# Minibinder variants against BgtE-40011

The target is BgtE-40011 from Blumeria graminis.

Target sequence: MISRLSSLSIFLGLFISESAARYVCPSTKAFSDYMVGSRADEIYALGERLDSQRGGQSEYGGIKFIGSKDSGYFAFEGSFDPQEKSKIYRVQVVYSTKKTYLIEITHFRGGKTTNTCDGP

Starting binder sequence: LEEFEKKSEELEREYEREFEKYEKKKEENGGGDDELFQKMLELQERFLEFYLHVKFAADASGGSSASMRALLRRMKRVNRKMVRRAERYGEQ

Co-folded model of the target and the binder:
């Protein structure tokens, strides 16, 4: 019983982690934790260095720092799929917690819209 | 919470007024008015930014009440309505 519960816990942990780790956007596009998380880590590392070196520079290399260290976030807009030219994705990473948000930006002839993706 | 609800409703009402103007002008002219359409897009973006502000506040509290979660779900539905309308009319 206990060893089967341990195995079930491991299986459930893997299943829950993969399920909870995915980002699903209104376009039905889905992105793994690895895809979004890797970009978030990159954004955070660059933003943190820029903050320490530039004393609160608000933008560099396409990365924006909005707000302050206590309440602010880093944001970067870029493509995840070069085949999908109308879709740009904004990754937002909260400075104090590293909490990550994914926002889908759809470009069309008359302008653009912004929408939130579901995430973990 | 009550303040967030009030502001979200105000933003939604402002958007709906502009959307009604856009539809009326489109019926009268047989085509969409670009200035009104851009205003609709601006209001949609303002609504999403407010949604993110509320969500930031909720996440910072270390958890959110059932009322806050309900508000966030409602705001998300409203935002998606605005986006669907923009996409439908923007592909013309």
């Amino acid at each position: 019983m206990i060893s089967r519960l341990s195995s079930l816990s491991i299986f459930l942990g893997l299943f829950i982690s993969e399920s909870a780790a995915r980002y699903v956007c209104p376009s039905t596009k889905a992105f793994s934790d690895y895809m979004v998380g890797s970009r978030a880590d990159e954004i955070y590392a660059l933003g943190e260095r820029l903050d320490s070196q530039r004393g609160g520079q608000s933008e560099y290399g396409g990365i924006k720092f909005i707000g302050s260290k206590d309440s602010g976030y880093f944001a970067f807009e870029g493509s995840f799929d070069p085949q999908e030219k109308s879709k740009i994705y904004r990754v937002q990473v909260v400075y104090s917690t590293k909490k990550t948000y994914l926002i889908e930006i759809t470009h069309f002839r008359g302008g653009k819209t912004t929408n939130t993706c579901d995430g973990p | 919470l009550e303040e967030f609800e009030k502001k979200s409703e105000e933003l939604e009402r402002e958007y709906e007024r502009e959307f009604e103007k856009y539809e009326k002008k489109k019926e009268e002219n047989g085509g969409g008015d670009d200035e009104l359409f851009q205003k609709m897009l601006e209001l949609q973006e303002r609504f999403l930014e407010f949604y993110l502000h509320v969500k930031f506040a909720a996440d910072a509290s270390g958890g959110s009440s059932a009322s806050m979660r309900a508000l966030l779900r409602r705001m998300k539905r409203v935002n998606r309505k605005m986006v669907r309308r923009a996409e439908r009319y923007g592909e013309q």

Every structure and binding outcome described here is a computed prediction, and none has been measured.

## 1. Q38L+V83S

In this model, Q38L+V83S appears to leave the binder far worse at binding the target. Binder Gln38, in helix 2, hydrogen bonds to the backbone of target Gly110, a bond leucine's side chain cannot make. Binder Val83, in helix 3, rests against target Thr113 and Asn115, and serine offers less nonpolar surface. The variant cannot be placed reliably on the target, and either change could be responsible.

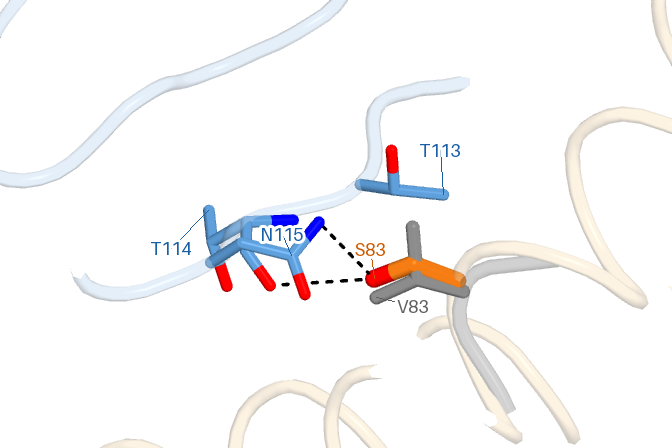
V83S beside target Thr113, Thr114 and Asn115, with the old side chain gray, the new one orange and target residues blue. Here and below, any dashes link polar atoms that lie close in one sampled model; the text counts only contacts that most of the models share.

## 2. Y51R+L52I

The Y51R+L52I variant looks, in prediction, like a far worse binder than the parent. In helix 2, binder Tyr51 lies against target Thr116, while binder Leu52 grazes target Gln92 and Ile103. Arginine replaces a ring with a flexible, charged chain, and β-branched isoleucine suits a helix less well than leucine. With no dependable model of the complex, these explanations remain tentative.

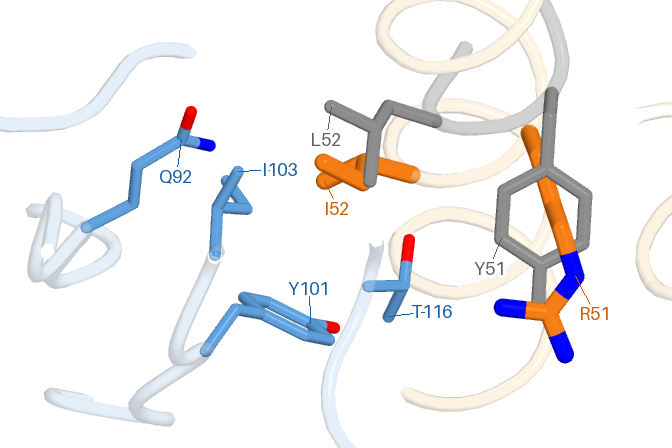
Y51R and L52I near target Gln92, Tyr101, Ile103 and Thr116.

## 3. F37S+K76R

Carrying F37S+K76R, the binder forms a predicted interaction far weaker than the parent's. Binder Phe37, in helix 2, covers target Phe108 and Gly110, and binder Lys76, in helix 3, forms a salt bridge with target Asp118. Arginine keeps the charge whereas serine discards the ring, so F37S is the likelier cause, although it is not isolated and the variant's binding mode is uncertain.

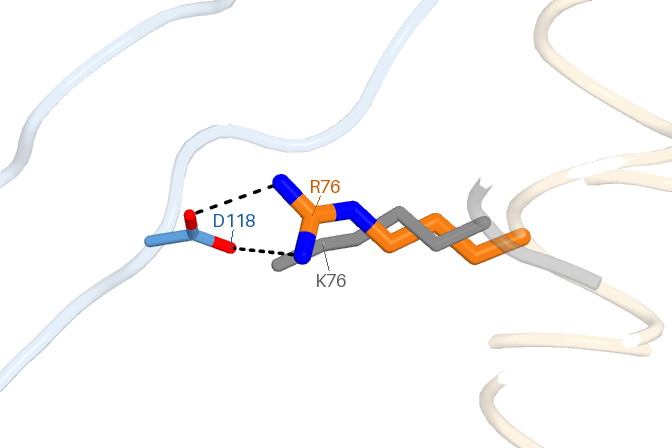
K76R beside target Asp118.

## 4. F56Y+R84E

The predicted outcome for F56Y+R84E, compared with the parent, is a gain. Binder Phe56, in helix 2, sits against target Tyr73, Val94 and Tyr101, whereas Tyr56 only brushes Tyr101. Binder position 84, in helix 3, makes no lasting contact as either arginine or glutamate. These contacts do not explain the gain. Both mutations are carried forward.

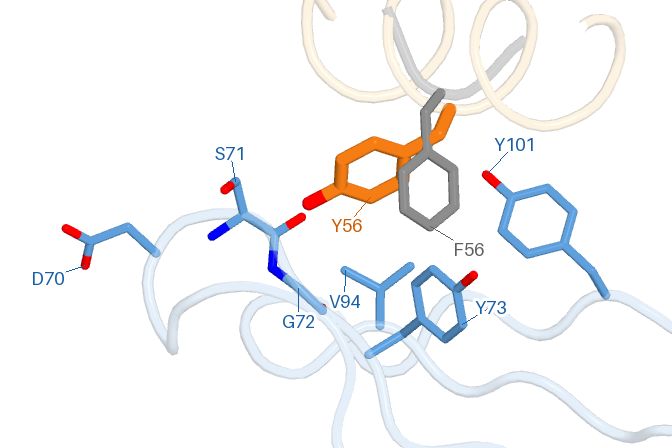
F56Y near target Tyr73, Val94 and Tyr101.

## 5. L52I+K76Y

Engineered into the parent, L52I+K76Y is predicted to loosen binding greatly. In this parent, binder Leu52 meets target Ile103, and binder Lys76 touches target Thr116 as well as pairing with Asp118. Tyrosine cannot supply that charge, and isoleucine may fit the surface less well. As in the earlier variant containing L52I, no reliable complex emerges.

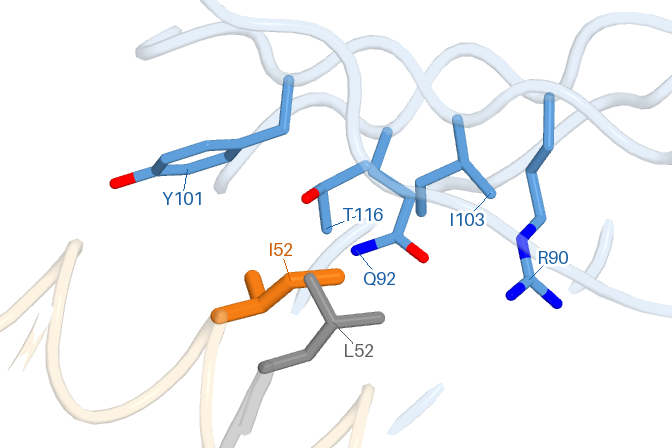
L52I near target Gln92, Tyr101, Ile103 and Thr116.

## 6. K55M+Y56F

With K55M+Y56F in place, the modelled target is engaged far worse than by the parent. Binder Lys55, in helix 2, lies along target Tyr101, which binder Tyr56 touches lightly. Methionine retains a long chain without the charge, and phenylalanine restores the starting residue. The loss of either polar group might matter, but the variant's placement is too uncertain to show how.

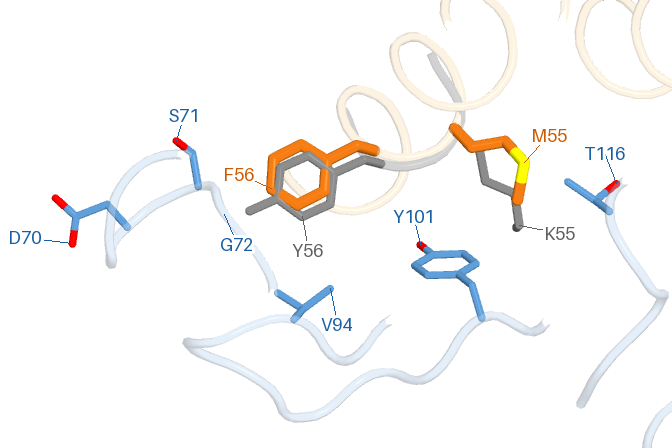
K55M and Y56F near target Val94, Tyr101 and Thr116.

## 7. L48M+K76Y

In this model, L48M+K76Y appears to leave the binder worse at binding the target. At binder position 48, in helix 2, methionine covers the same target residues as leucine: Thr114, Asn115 and Thr116. Binder Tyr76 loses the salt bridge to target Asp118 and only skims Pro26 and Thr116. The missing charge pair is the more plausible cause.

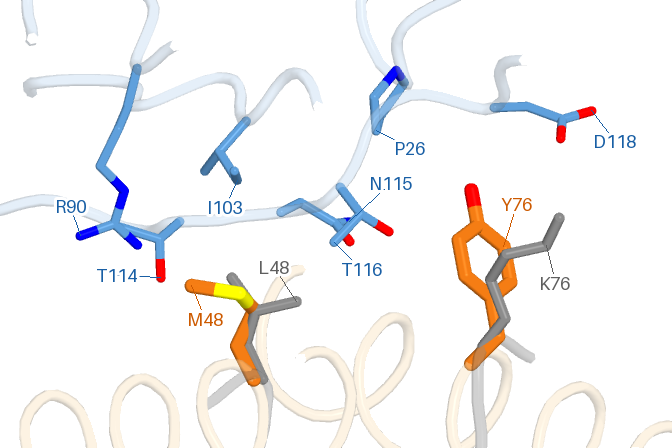
L48M and K76Y near target Pro26, Thr114, Asn115, Thr116 and Asp118.

## 8. L48M

The L48M variant looks, in prediction, like neither a better nor a worse binder than the parent, and is not kept. Binder Met48 stays against target Thr114 and Thr116 but exchanges Asn115 for Ile103. Binder Leu52 picks up target Thr116 as binder Lys76 releases it. Since this hydrophobic exchange is tolerated alone, the preceding loss probably stems from K76Y.

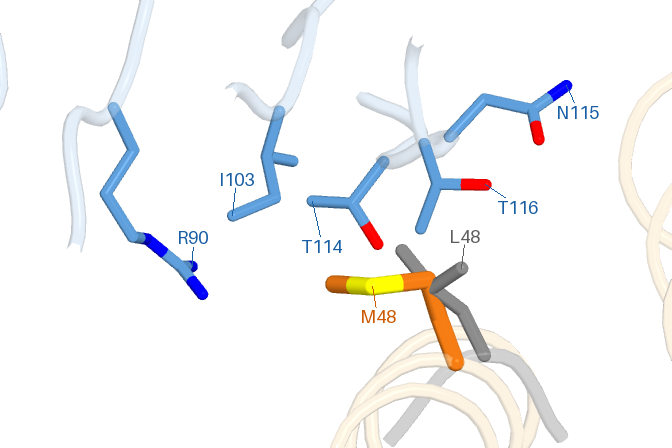
L48M beside target Ile103, Thr114, Asn115 and Thr116.

## 9. Q44E+Y51F

Carrying Q44E+Y51F, the binder forms a predicted interaction far weaker than the parent's. Binder Gln44, in helix 2, hydrogen bonds to the backbone of target Thr114. Glutamate has a similar shape but is charged and lacks the amide donor, while Y51F removes the hydroxyl from the ring lying on target Thr116. No trustworthy arrangement is obtained, and the two effects cannot be separated.

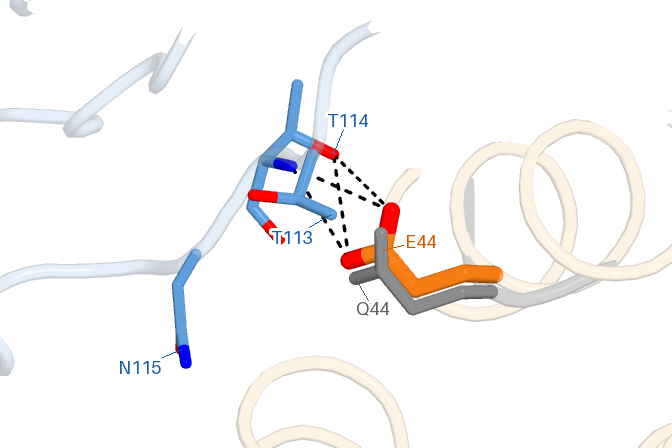
Q44E beside target Thr113, Thr114 and Asn115.

## 10. K55F+K76T

The predicted outcome for K55F+K76T, compared with the parent, is a large loss. A rigid ring replaces the flexible binder Lys55 beside target Tyr101, and a short, neutral threonine replaces the binder lysine that pairs with target Asp118. The complex is not modelled with confidence, but the result agrees with the earlier losses involving either lysine.

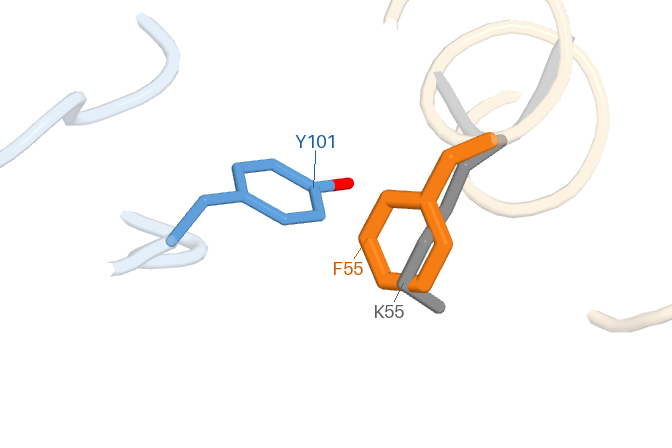
K55F beside target Tyr101, with the variant laid onto the earlier design's pose.

## 11. F47Y+G90A

Engineered into the parent, F47Y+G90A is predicted to tighten binding. Binder position 47, in helix 2, has no persistent target contact with either ring. In helix 3, binder Gly90 likewise has none, but Ala90 sets its methyl group against target Phe108. This contact and alanine's greater helix propensity could both help, although a contribution from F47Y cannot be excluded. Both mutations are carried forward.

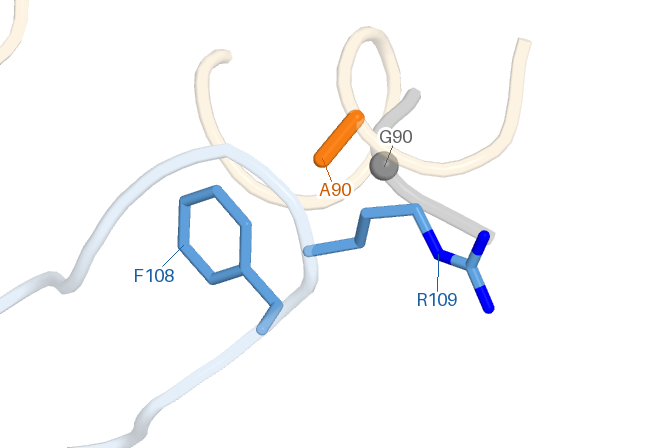
G90A beside target Phe108 and Arg109.

## 12. L48N

With L48N in place, the modelled target is engaged better than by the parent. Binder Asn48 keeps leucine's contacts with target Thr114 and Asn115, and now hydrogen bonds to both the backbone and the side chain of Thr116. Elsewhere, binder Gln44 gains target Thr113, binder Leu52 gains target Tyr101, and binder Lys76 leaves Thr116. An amide can both donate and accept hydrogen bonds, so it probably satisfies polar groups on this strand that leucine and methionine merely cover. L48N is carried forward.

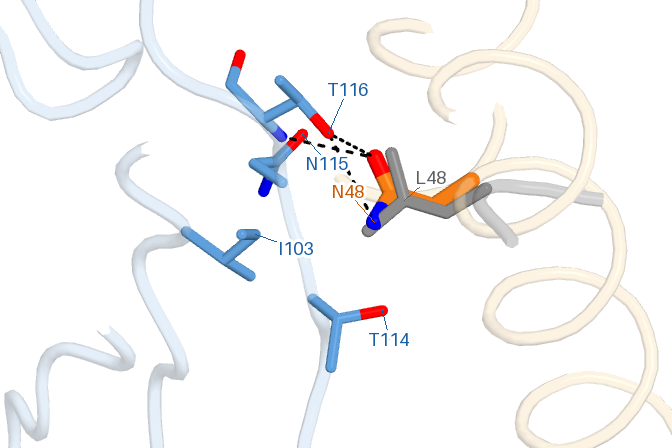
L48N beside target Ile103, Thr114, Asn115 and Thr116.

## 13. E12Q+E87Q

In this model, E12Q+E87Q appears to leave the binder no better or worse at binding the target. Binder position 12, in helix 1, makes no regular contact before or after. In helix 3, binder Glu87 just reaches target Thr106 and Thr113, whereas Gln87 rests on Phe108 and hydrogen bonds to Thr113. Binder Arg80 also gains a salt bridge to target Asp118. The added contacts bring no evident benefit, and the parent is retained.

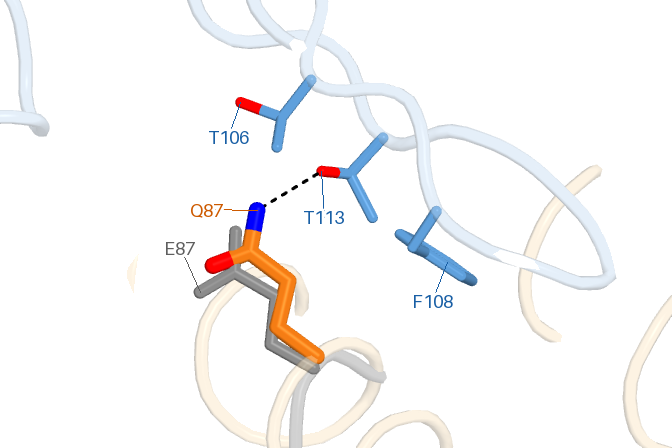
E87Q beside target Thr106, Phe108 and Thr113.

## 14. L41W+D59L

The L41W+D59L variant looks, in prediction, like a far worse binder than the parent. In helix 2, binder Leu41 fits against target Phe108 and Gly111, while Trp41 meets Thr106, Phe108 and Thr113. Further along that helix, binder Asp59 touches target Lys99 and hydrogen bonds to Tyr101, but Leu59 holds neither. The binder shifts on the target, and its Val83 loses target Asn115. Excess bulk at 41 and lost contact at 59 may both contribute.

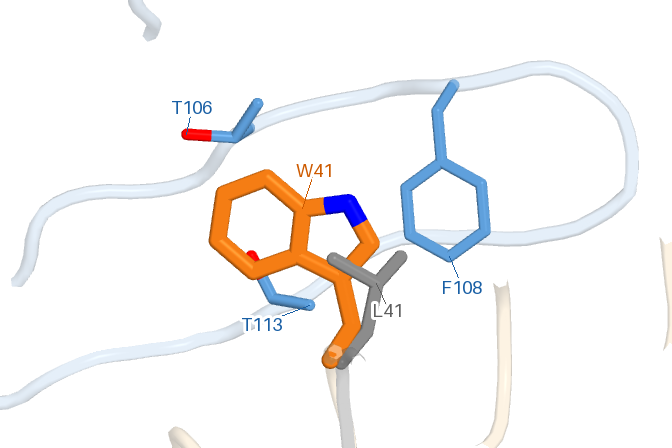
L41W near target Thr106, Phe108 and Thr113, with the old binder laid onto the new pose.

## 15. Q38L+D59N

Carrying Q38L+D59N, the binder forms a predicted interaction far weaker than the parent's. Binder Leu38 gives up the hydrogen bond to the backbone of target Gly110 and only grazes Gly110 and Gly111. Binder Asn59 still touches target Lys99 but loses the bond to Tyr101. A new salt bridge between binder Glu45 and target Lys112 does not compensate. Q38L has now accompanied two large losses, which suggests, without isolating it, that the glutamine matters.

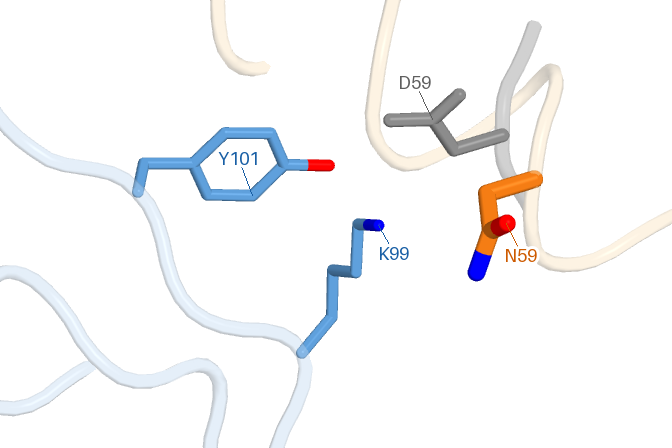
D59N beside target Lys99 and Tyr101.

## 16. N48Q

The predicted outcome for N48Q, compared with the parent, is a loss. Binder Gln48 still contacts target Thr114 and Asn115 and bonds to the Thr116 side chain, but the hydrogen bond to the Thr116 backbone disappears. The extra methylene probably puts the amide out of register, so length appears to matter here as well as polarity.

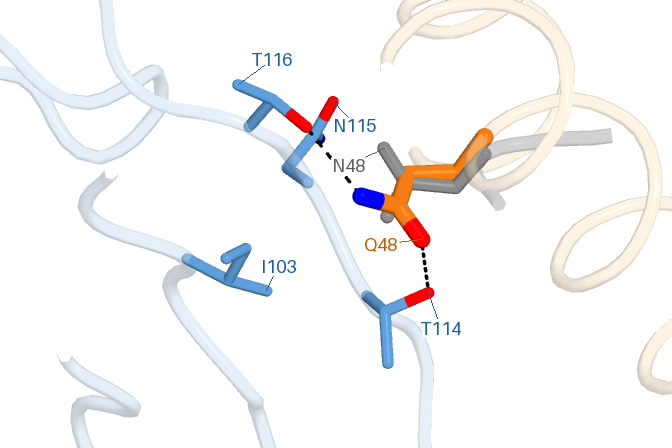
N48Q beside target Ile103, Thr114, Asn115 and Thr116.

## 17. D59W+V83A

Engineered into the parent, D59W+V83A is predicted to tighten binding. Binder Trp59 gives up aspartate's hydrogen bond to target Tyr101 and lies against Thr97 and Lys99. Binder Ala83 keeps target Thr113 but loses Asn115. In addition, binder Tyr56 now contacts target Lys99 and hydrogen bonds to Thr97, and binder Lys55 reaches target Thr116. The Tyr101 bond is thus dispensable, perhaps because the broad indole offers packing that leucine and asparagine do not. Alanine may also let helix 3 settle more easily, so neither mutation takes sole credit. Both are kept.

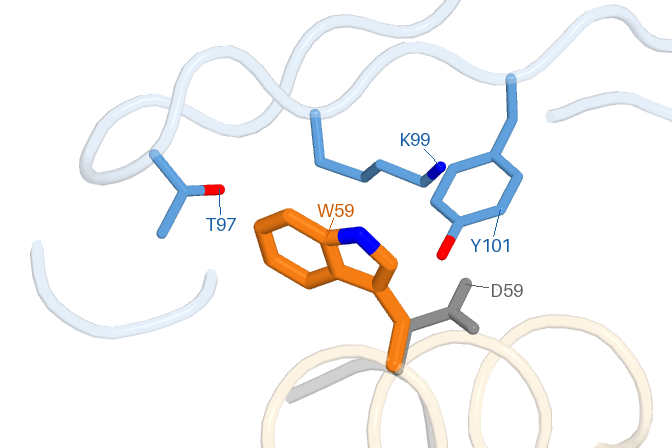
D59W beside target Thr97, Lys99 and Tyr101.

## The best design and what the target favors

The best design is this last variant, which carries F47Y+L48N+F56Y+D59W+V83A+R84E+G90A. It is predicted to bind far better than the starting design, and its interface is modelled with confidence.

Final binder sequence: LEEFEKKSEELEREYEREFEKYEKKKEENGGGDDELFQKMLELQERYNEFYLHVKYAAWASGGSSASMRALLRRMKRVNRKMAERAERYAEQ

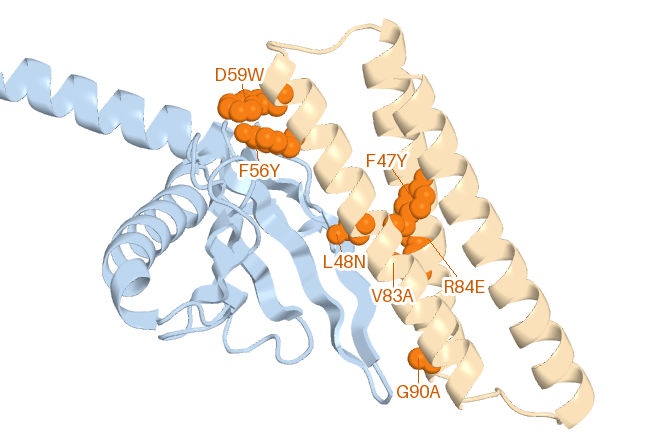
The whole final complex, with the target pale blue, the binder pale orange and side chains that differ from the start as orange spheres.

The predictions favor a binder whose helices 2 and 3 present amides to the target strand from Thr113 to Thr116. The best isolated evidence is at binder position 48, where asparagine outperforms both leucine and glutamine. Binder Gln44 and Asn79 also bond to this strand, and binder Gln38 bonds to the backbone of loop residue Gly110.

Packing flanks this polar center, although its support comes from paired mutations. Target Phe108 takes the nonpolar binder residues Phe37, Leu41 and Ala90. On the other side, binder Leu52, Lys55, Tyr56 and Trp59 cover the target surface formed by Val94, Thr97, Lys99 and Tyr101. Binder Tyr51 rests on target Thr116, the small binder Ala83 suffices against target Thr113, and binder Lys76 supplies a positive charge for target Asp118.

The predictions disfavor lengthening binder Asn48 or removing the charge at 76. Less certainly, they argue against replacing the amides at 38 and 44, Tyr51 or Lys55, and against serine at 37 or 83, tryptophan at 41, isoleucine at 52, and leucine or asparagine at 59.